The target is a surface-adhesin protein E-like domain-containing protein from an unclassified Sphingomonas, possibly one domain of it: MLMVAQDDNPWRKVATADTGAIWSVRANDLANEGEMNPVFWATADYSADRTVRVRSSKRRFAIDCAAATYQVLANIDYDPQGNVVDSTNEAANRYRHRPIAPETIGEELAKAACPTGKYGG

The starting binder is a nanobody: EVQLVESGGGLVQPGGSLRLSCTTSTSFFDLLVMGWYRQAPGKQRELVASIFIGGGTEYADSMKGRFTISRDNARNTVFLEMNNLTTEDTAVYYCNAIPDPVYFPSGTYWGQGTQVTVSS

Modelled complex:
Amino acid sequence: MLMVAQDDNPWRKVATADTGAIWSVRANDLANEGEMNPVFWATADYSADRTVRVRSSKRRFAIDCAAATYQVLANIDYDPQGNVVDSTNEAANRYRHRPIAPETIGEELAKAACPTGKYGG
Amino acid sequence: EVQLVESGGGLVQPGGSLRLSCTTSTSFFDLLVMGWYRQAPGKQRELVASIFIGGGTEYADSMKGRFTISRDNARNTVFLEMNNLTTEDTAVYYCNAIPDPVYFPSGTYWGQGTQVTVSS
Repeated sequence: MLMVAQDDNPWRKVATADTGAIWSVRANDLANEGEMNPVFWATADYSADRTVRVRSSKRRFAIDCAAATYQVLANIDYDPQGNVVDSTNEAANRYRHRPIAPETIGEELAKAACPTGKYGG
Repeated sequence: EVQLVESGGGLVQPGGSLRLSCTTSTSFFDLLVMGWYRQAPGKQRELVASIFIGGGTEYADSMKGRFTISRDNARNTVFLEMNNLTTEDTAVYYCNAIPDPVYFPSGTYWGQGTQVTVSS
């Protein structure tokens, strides 16, 4: 039996940055809609963002919805040919739990990942 | 705010070399994508090189092999080593900082520029 591969873990758009970058989350990472500590992959597509030279990024986030904090666990940047041009292995000290700040992509990701109306309290 | 101070520009003969520096006074330098841009008279500002938070680099095609960007996070400084310069490299060179948009709402910071003149 074929898996429904296209729907297994599709990317779902959640934000467009003011600079034009399109941010998406991996849908099945967020399948538990009641989860208060989601861990998930997100991507950014920078093809319309003239302030950024890489084509795309993948980032792995852990959000504490009650505390309104998050941690970036990984970041990988890609060129248009799909080669890795930068990567970070986010050790706890560099990307420790940070508050979700207003008017950031972090805030938009929290709105998408946390149960409706539940981050920050 | 992020203030960027460039130095190291000047007059150099063709074939010569220069090293540009850009120092910032922020406590979050290691969360900035740093870059160098240049603008020749009558032309649009163009990317020269970027250095990302993890140390990866990107160069405009015309600069590959001649220019090297590097960063020293302990000293809040980004460098541009420019070798084998030609008169076509004459421009004002600008330091640029882009905070990671996951962490910060601000878009872009620019220095005031440093003149590089390649002339016999």

The site spans several target strands, nearby loops and a little of a helix. In the binder's CDR3, Val102 lies among target Trp23, Arg59, Phe61, Tyr70 and Ile105, while Asp100 pairs with target Arg59. In CDR2, the backbone from Gly54 to Gly56 hydrogen-bonds to target Asp86. Numbering is sequential along each chain and follows no antibody scheme. All structures and binding effects are model predictions, and experiments might disagree.

The first step, Tyr103Phe in CDR3, leaves predicted affinity about level. Either ring rests against target Tyr70, Val72 and Arg98, so the hydroxyl appears dispensable. Binder Leu31 loses its contact with target Tyr95, and the starting sequence remains the working design.

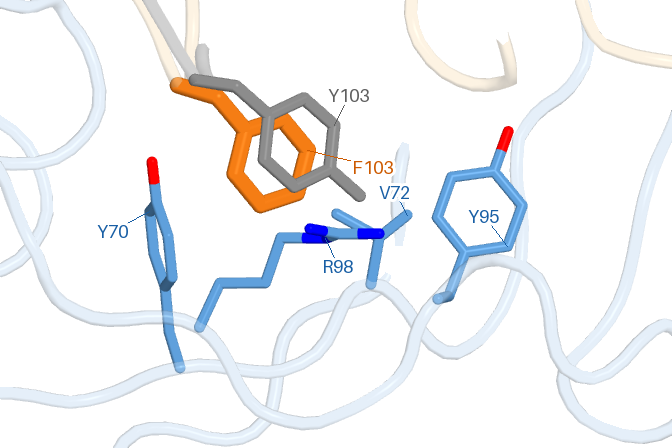
Tyr103Phe, with the old side chain gray, the new one orange, and target Tyr70, Val72, Tyr95 and Arg98 blue. These views use one predicted model apiece and draw its polar contacts as dashes; a bond that most other predictions lack is treated as absent in the text.

With Asp100Trp, also in CDR3, predicted affinity falls. Aspartate forms a salt bridge with target Arg59, which a bulky, neutral indole cannot replace. That is a plausible cause, although the mutant cannot be placed reliably on the target. Aspartate stays.

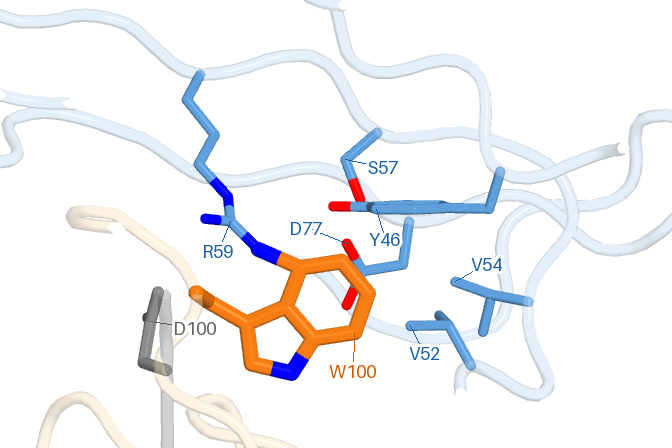
Asp100Trp near target Val54, Ser57, Arg59 and Asp77.

Tyr103Arg lowers predicted affinity and is set aside. Its modelled geometry is uncertain, but exchanging the ring that lies on target Tyr70 and Val72 for a positive charge near target Arg98 probably costs packing and adds repulsion.

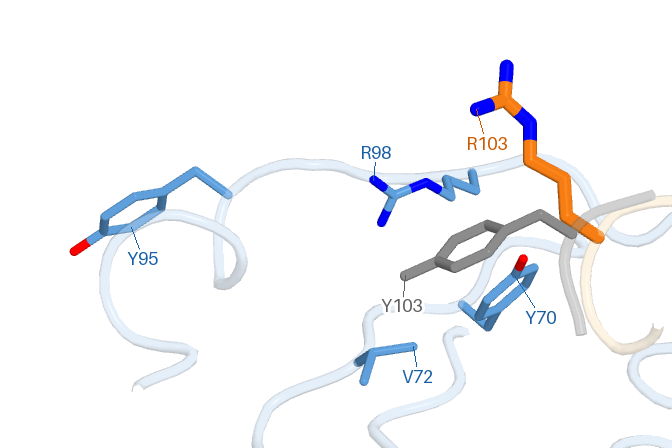
Tyr103Arg beside target Tyr70, Val72, Tyr95 and Arg98.

The next step is Gly56Ile in CDR2, and predicted affinity drops. The glycine backbone bonds to target Asp86, whereas the mutant yields no dependable structure. A branched side chain may crowd or distort this turn, and glycine is retained.

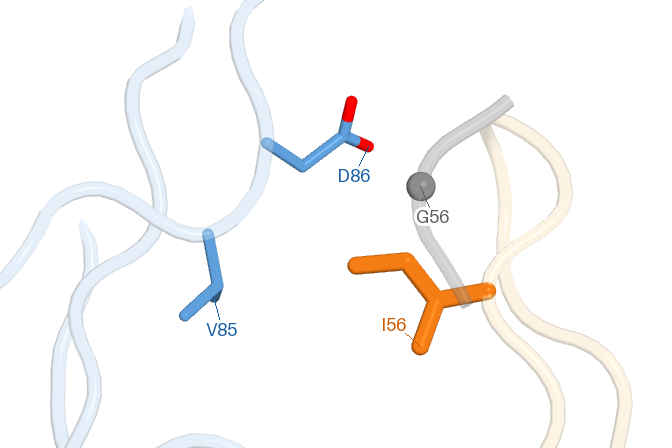
Gly56Ile with target Val85 and Asp86.

With Ser50Gln in CDR2, predicted affinity rises. Serine only grazes target Arg53, while the longer glutamine hydrogen-bonds to the backbone of target Thr51 and Arg53 and leans on Val52. Its reach and polar tip seem well matched to this loop. Binder Phe52 and Glu58 also gain contact with target Val85, though Glu58 now sits near the like charge of target Asp79. Gln50 enters the working design.

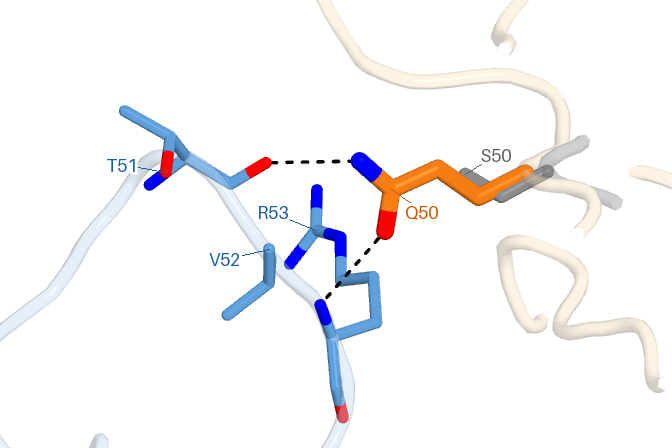
Ser50Gln alongside target Thr51, Val52 and Arg53.

Gly54Arg, in the CDR2 turn, sends predicted affinity down sharply and is discarded. Gly54 offers its backbone to target Asp86. Arginine might seem a natural partner for that acid, but no trustworthy arrangement emerges, perhaps because the turn needs glycine's small size or flexibility.

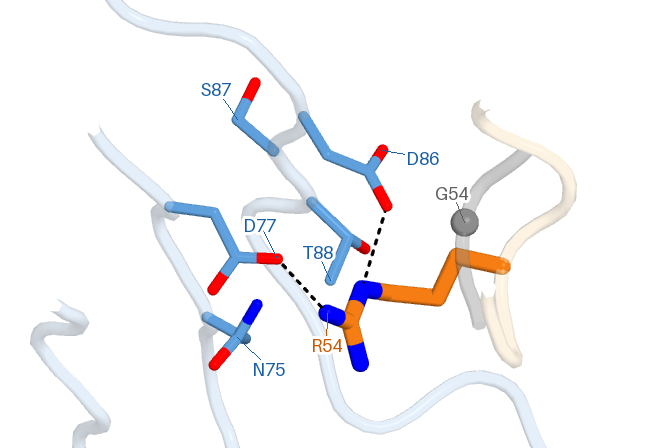
Gly54Arg near target Asn75, Asp77, Asp86 and Thr88.

After Phe104Ile in CDR3, predicted affinity falls, so phenylalanine remains. The ring only brushes target Arg98 and Thr104, and isoleucine brushes Thr104 alone. The cost may be indirect: binder Pro101 gains packing against target Ile105, but Phe52 loses target Val85 and Asp86, and binder Gly54 loses its bond to Asp86.

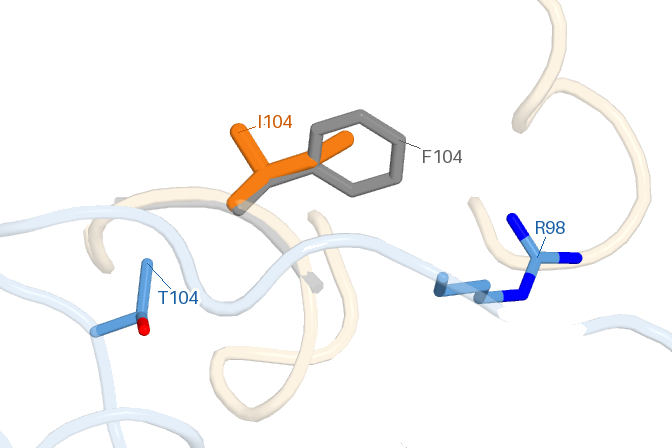
Phe104Ile beside target Arg98 and Thr104.

Tyr103Phe returns, now alongside Gln50, and predicted affinity rises. Both rings contact target Tyr70, Val72, Tyr95 and Arg98, so the contacts explain neither the gain nor the difference from the first step. A mutation's effect can evidently depend on its background. The working design now carries Gln50 and Phe103.

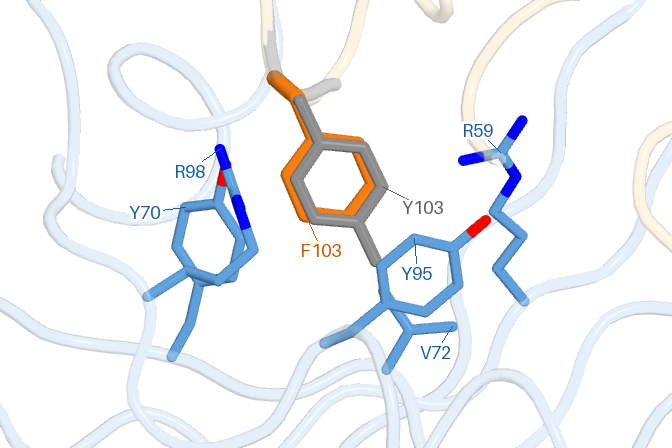
Tyr103Phe among target Arg59, Tyr70, Val72, Tyr95 and Arg98.

Tyr59Phe, at the end of CDR2, leaves predicted affinity essentially unchanged and is not adopted. This residue bonds to target Arg53 through its backbone, which phenylalanine does as well. Binder Gln50 loses its packing against target Val52 at no apparent cost.

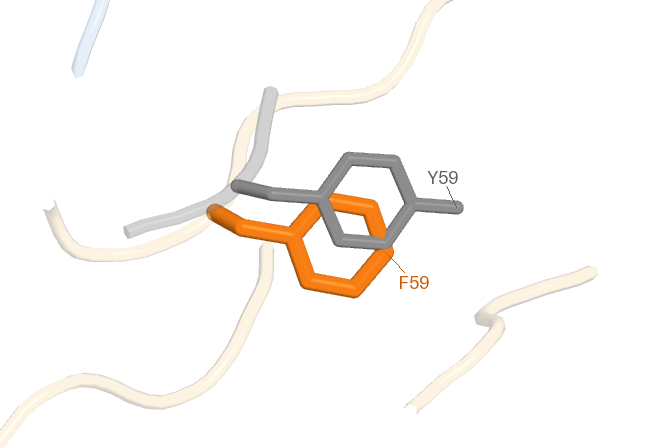
Tyr59Phe, with no target residue close enough to draw.

Predicted affinity declines with Phe52Tyr in CDR2. The ring still covers target Val54, Val85 and Asp86, but binder Gln50 no longer bonds to the backbone of target Thr51 and Arg53. That loss may outweigh any relief as binder Glu58 parts from target Asp79. The working design is unaltered.

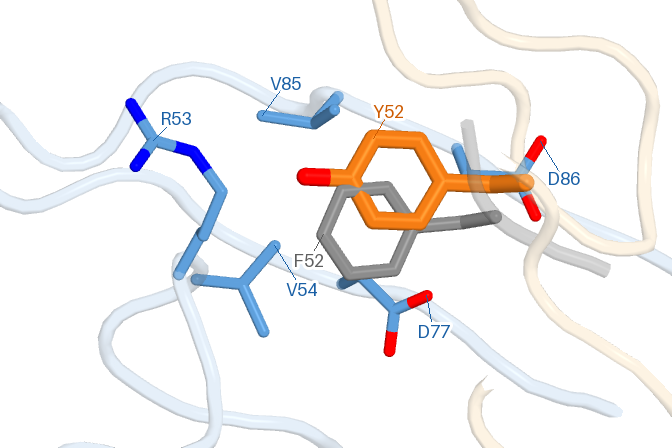
Phe52Tyr with target Arg53, Val54, Val85 and Asp86.

Phe52Trp brings a steep fall in predicted affinity and is dropped. The larger indole may not fit where phenylalanine meets target Val54, Val85 and Asp86, though the modelled complex is too uncertain to confirm this.

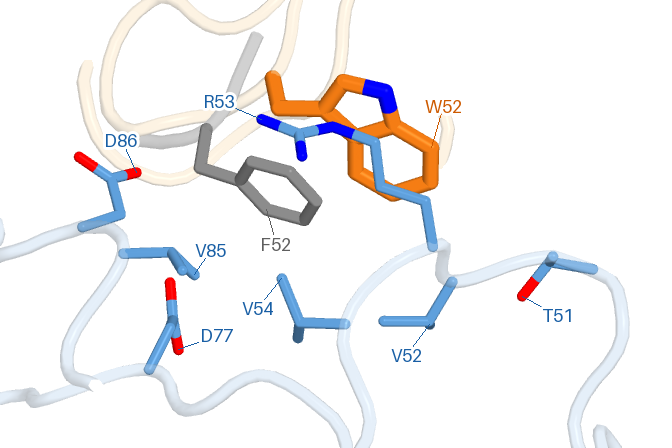
Phe52Trp near target Val52, Val54, Val85 and Asp86.

Phe52Tyr + Tyr59Phe lowers predicted affinity, and neither mutation is kept. Tyr52 preserves the ring's packing, but Phe59 has no stable contact in place of the backbone bond to target Arg53, and binder Gln50 lets go of the target's Thr51 to Arg53 loop. A new salt bridge from binder Glu58 to target Arg53 apparently fails to compensate.

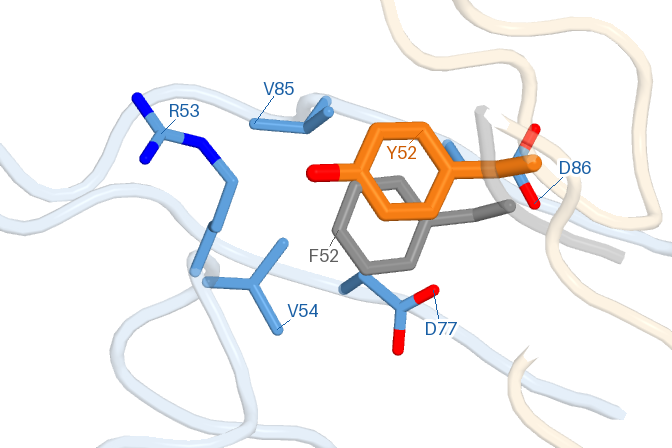
Phe52Tyr beside target Arg53, Val54, Asp77, Val85 and Asp86.

With Gly54Thr + Gly55Lys, predicted affinity falls a long way. Both glycines bond to target Asp86 through their backbones. Thr54 still bonds to it and touches target Asn75 and Thr88, but Lys55 scarcely reaches it. Binder Phe52 also trades target Val85 and Asp86 for Val52. The turn seems to sit less well, although neither mutation can be blamed separately. The glycines stay.

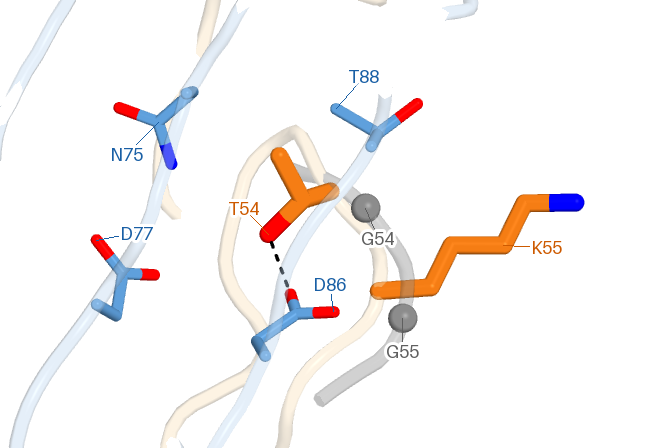
Gly54Thr + Gly55Lys near target Asn75, Asp77, Asp86 and Thr88.

Pro101Thr in CDR3 greatly reduces predicted affinity and is rejected. The backbone-to-backbone bond with target Ile105 survives, so the contacts offer no explanation. Proline's rigidity may help hold the loop in its binding shape.

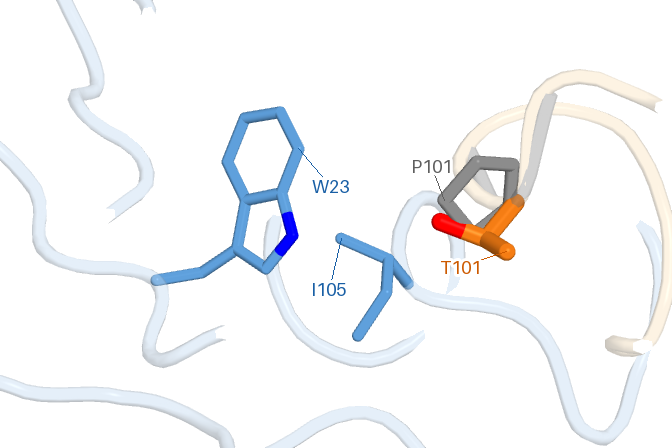
Pro101Thr with target Trp23 and Ile105.

For Leu31Gly in CDR1, predicted affinity drops steeply, and leucine is retained. Leucine makes only glancing contact with target Arg98, and glycine makes no lasting contact. Binder Phe28 and Pro101 gain packing, but Gln50 loses its hold on target Thr51, Val52 and Arg53. Leucine may therefore support the way the binder's loops settle on the site.

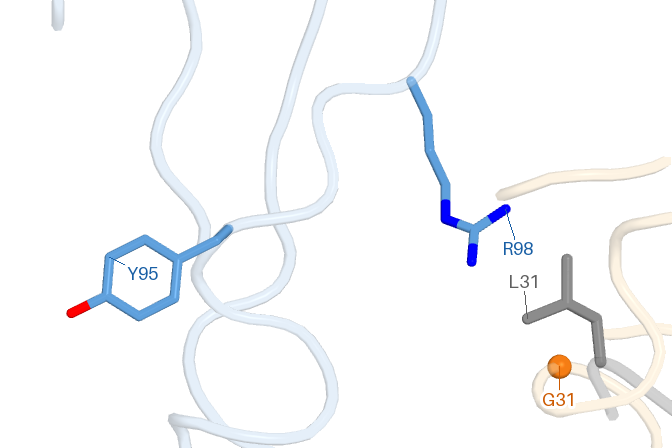
Leu31Gly near target Tyr95 and Arg98.

With Phe52Tyr + Ile53Tyr in CDR2, predicted affinity rises, and both mutations join the working design. Tyr52 keeps the ring's packing and adds hydrogen bonds to the backbone of target Arg53 and Val54. Where Ile53 merely skims target Asp86 and Tyr95, Tyr53 hydrogen-bonds to target Arg59 and, through its backbone, to Asp86. Since Phe52Tyr alone is unfavorable, Tyr53 may either outweigh that penalty or help position its neighbor. Ile53Tyr is not tried alone, so the question stays open.

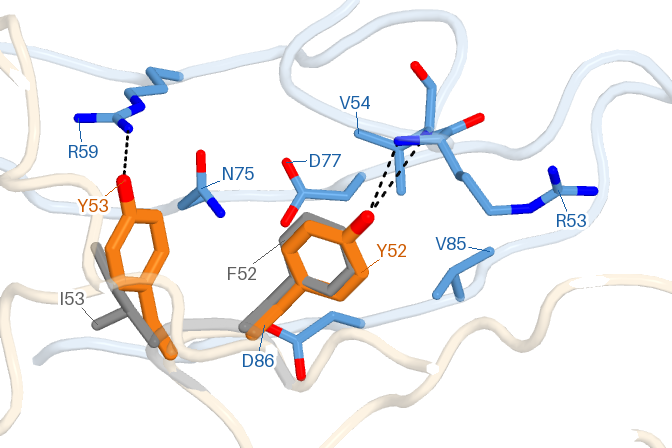
Phe52Tyr + Ile53Tyr among target Arg53, Val54, Arg59, Val85 and Asp86.

The best design overall carries Ser50Gln + Phe52Tyr + Ile53Tyr + Tyr103Phe. Its interface is modelled with confidence, and its predicted affinity is far above that of the start.

Its sequence is: EVQLVESGGGLVQPGGSLRLSCTTSTSFFDLLVMGWYRQAPGKQRELVAQIYYGGGTEYADSMKGRFTISRDNARNTVFLEMNNLTTEDTAVYYCNAIPDPVFFPSGTYWGQGTQVTVSS

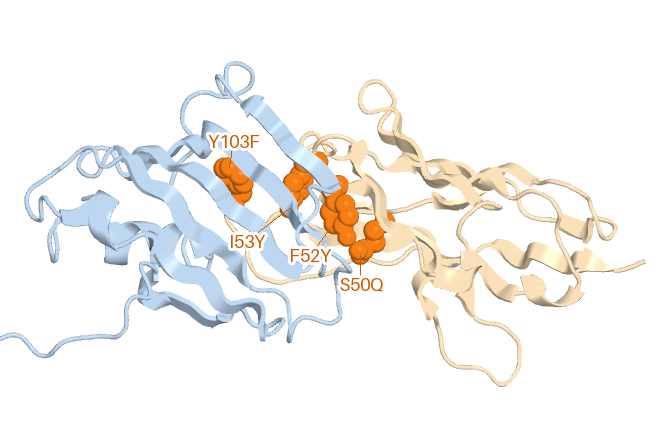
The whole final complex, with the target pale blue, the binder pale orange and side chains that differ from the start as orange spheres.

The predictions favor a binder that engages this target through both CDR3 and CDR2. In CDR3, they favor an acid at 100 facing target Arg59, proline at 101, and an aromatic ring at 103 against target Tyr70, Val72 and Arg98, with phenylalanine preferred once Gln50 is present. Binder Val102, never varied, supplies hydrophobic packing around target Trp23, Phe61 and Ile105. In CDR2, they favor glutamine at 50 to reach the backbone of target Thr51 and Arg53, tyrosines together at 52 and 53 to combine packing with hydrogen bonds, and glycines from 54 to 56 presenting their backbone to target Asp86.

The changes to avoid in the binder, by the same predictions, are larger side chains in that glycine turn, tryptophan at 52 or 100, arginine at 103, threonine at 101, and Tyr52 without Tyr53. Binder Leu31 and Phe104 are also best kept, since trimming either lowers predicted affinity despite how little they touch the target.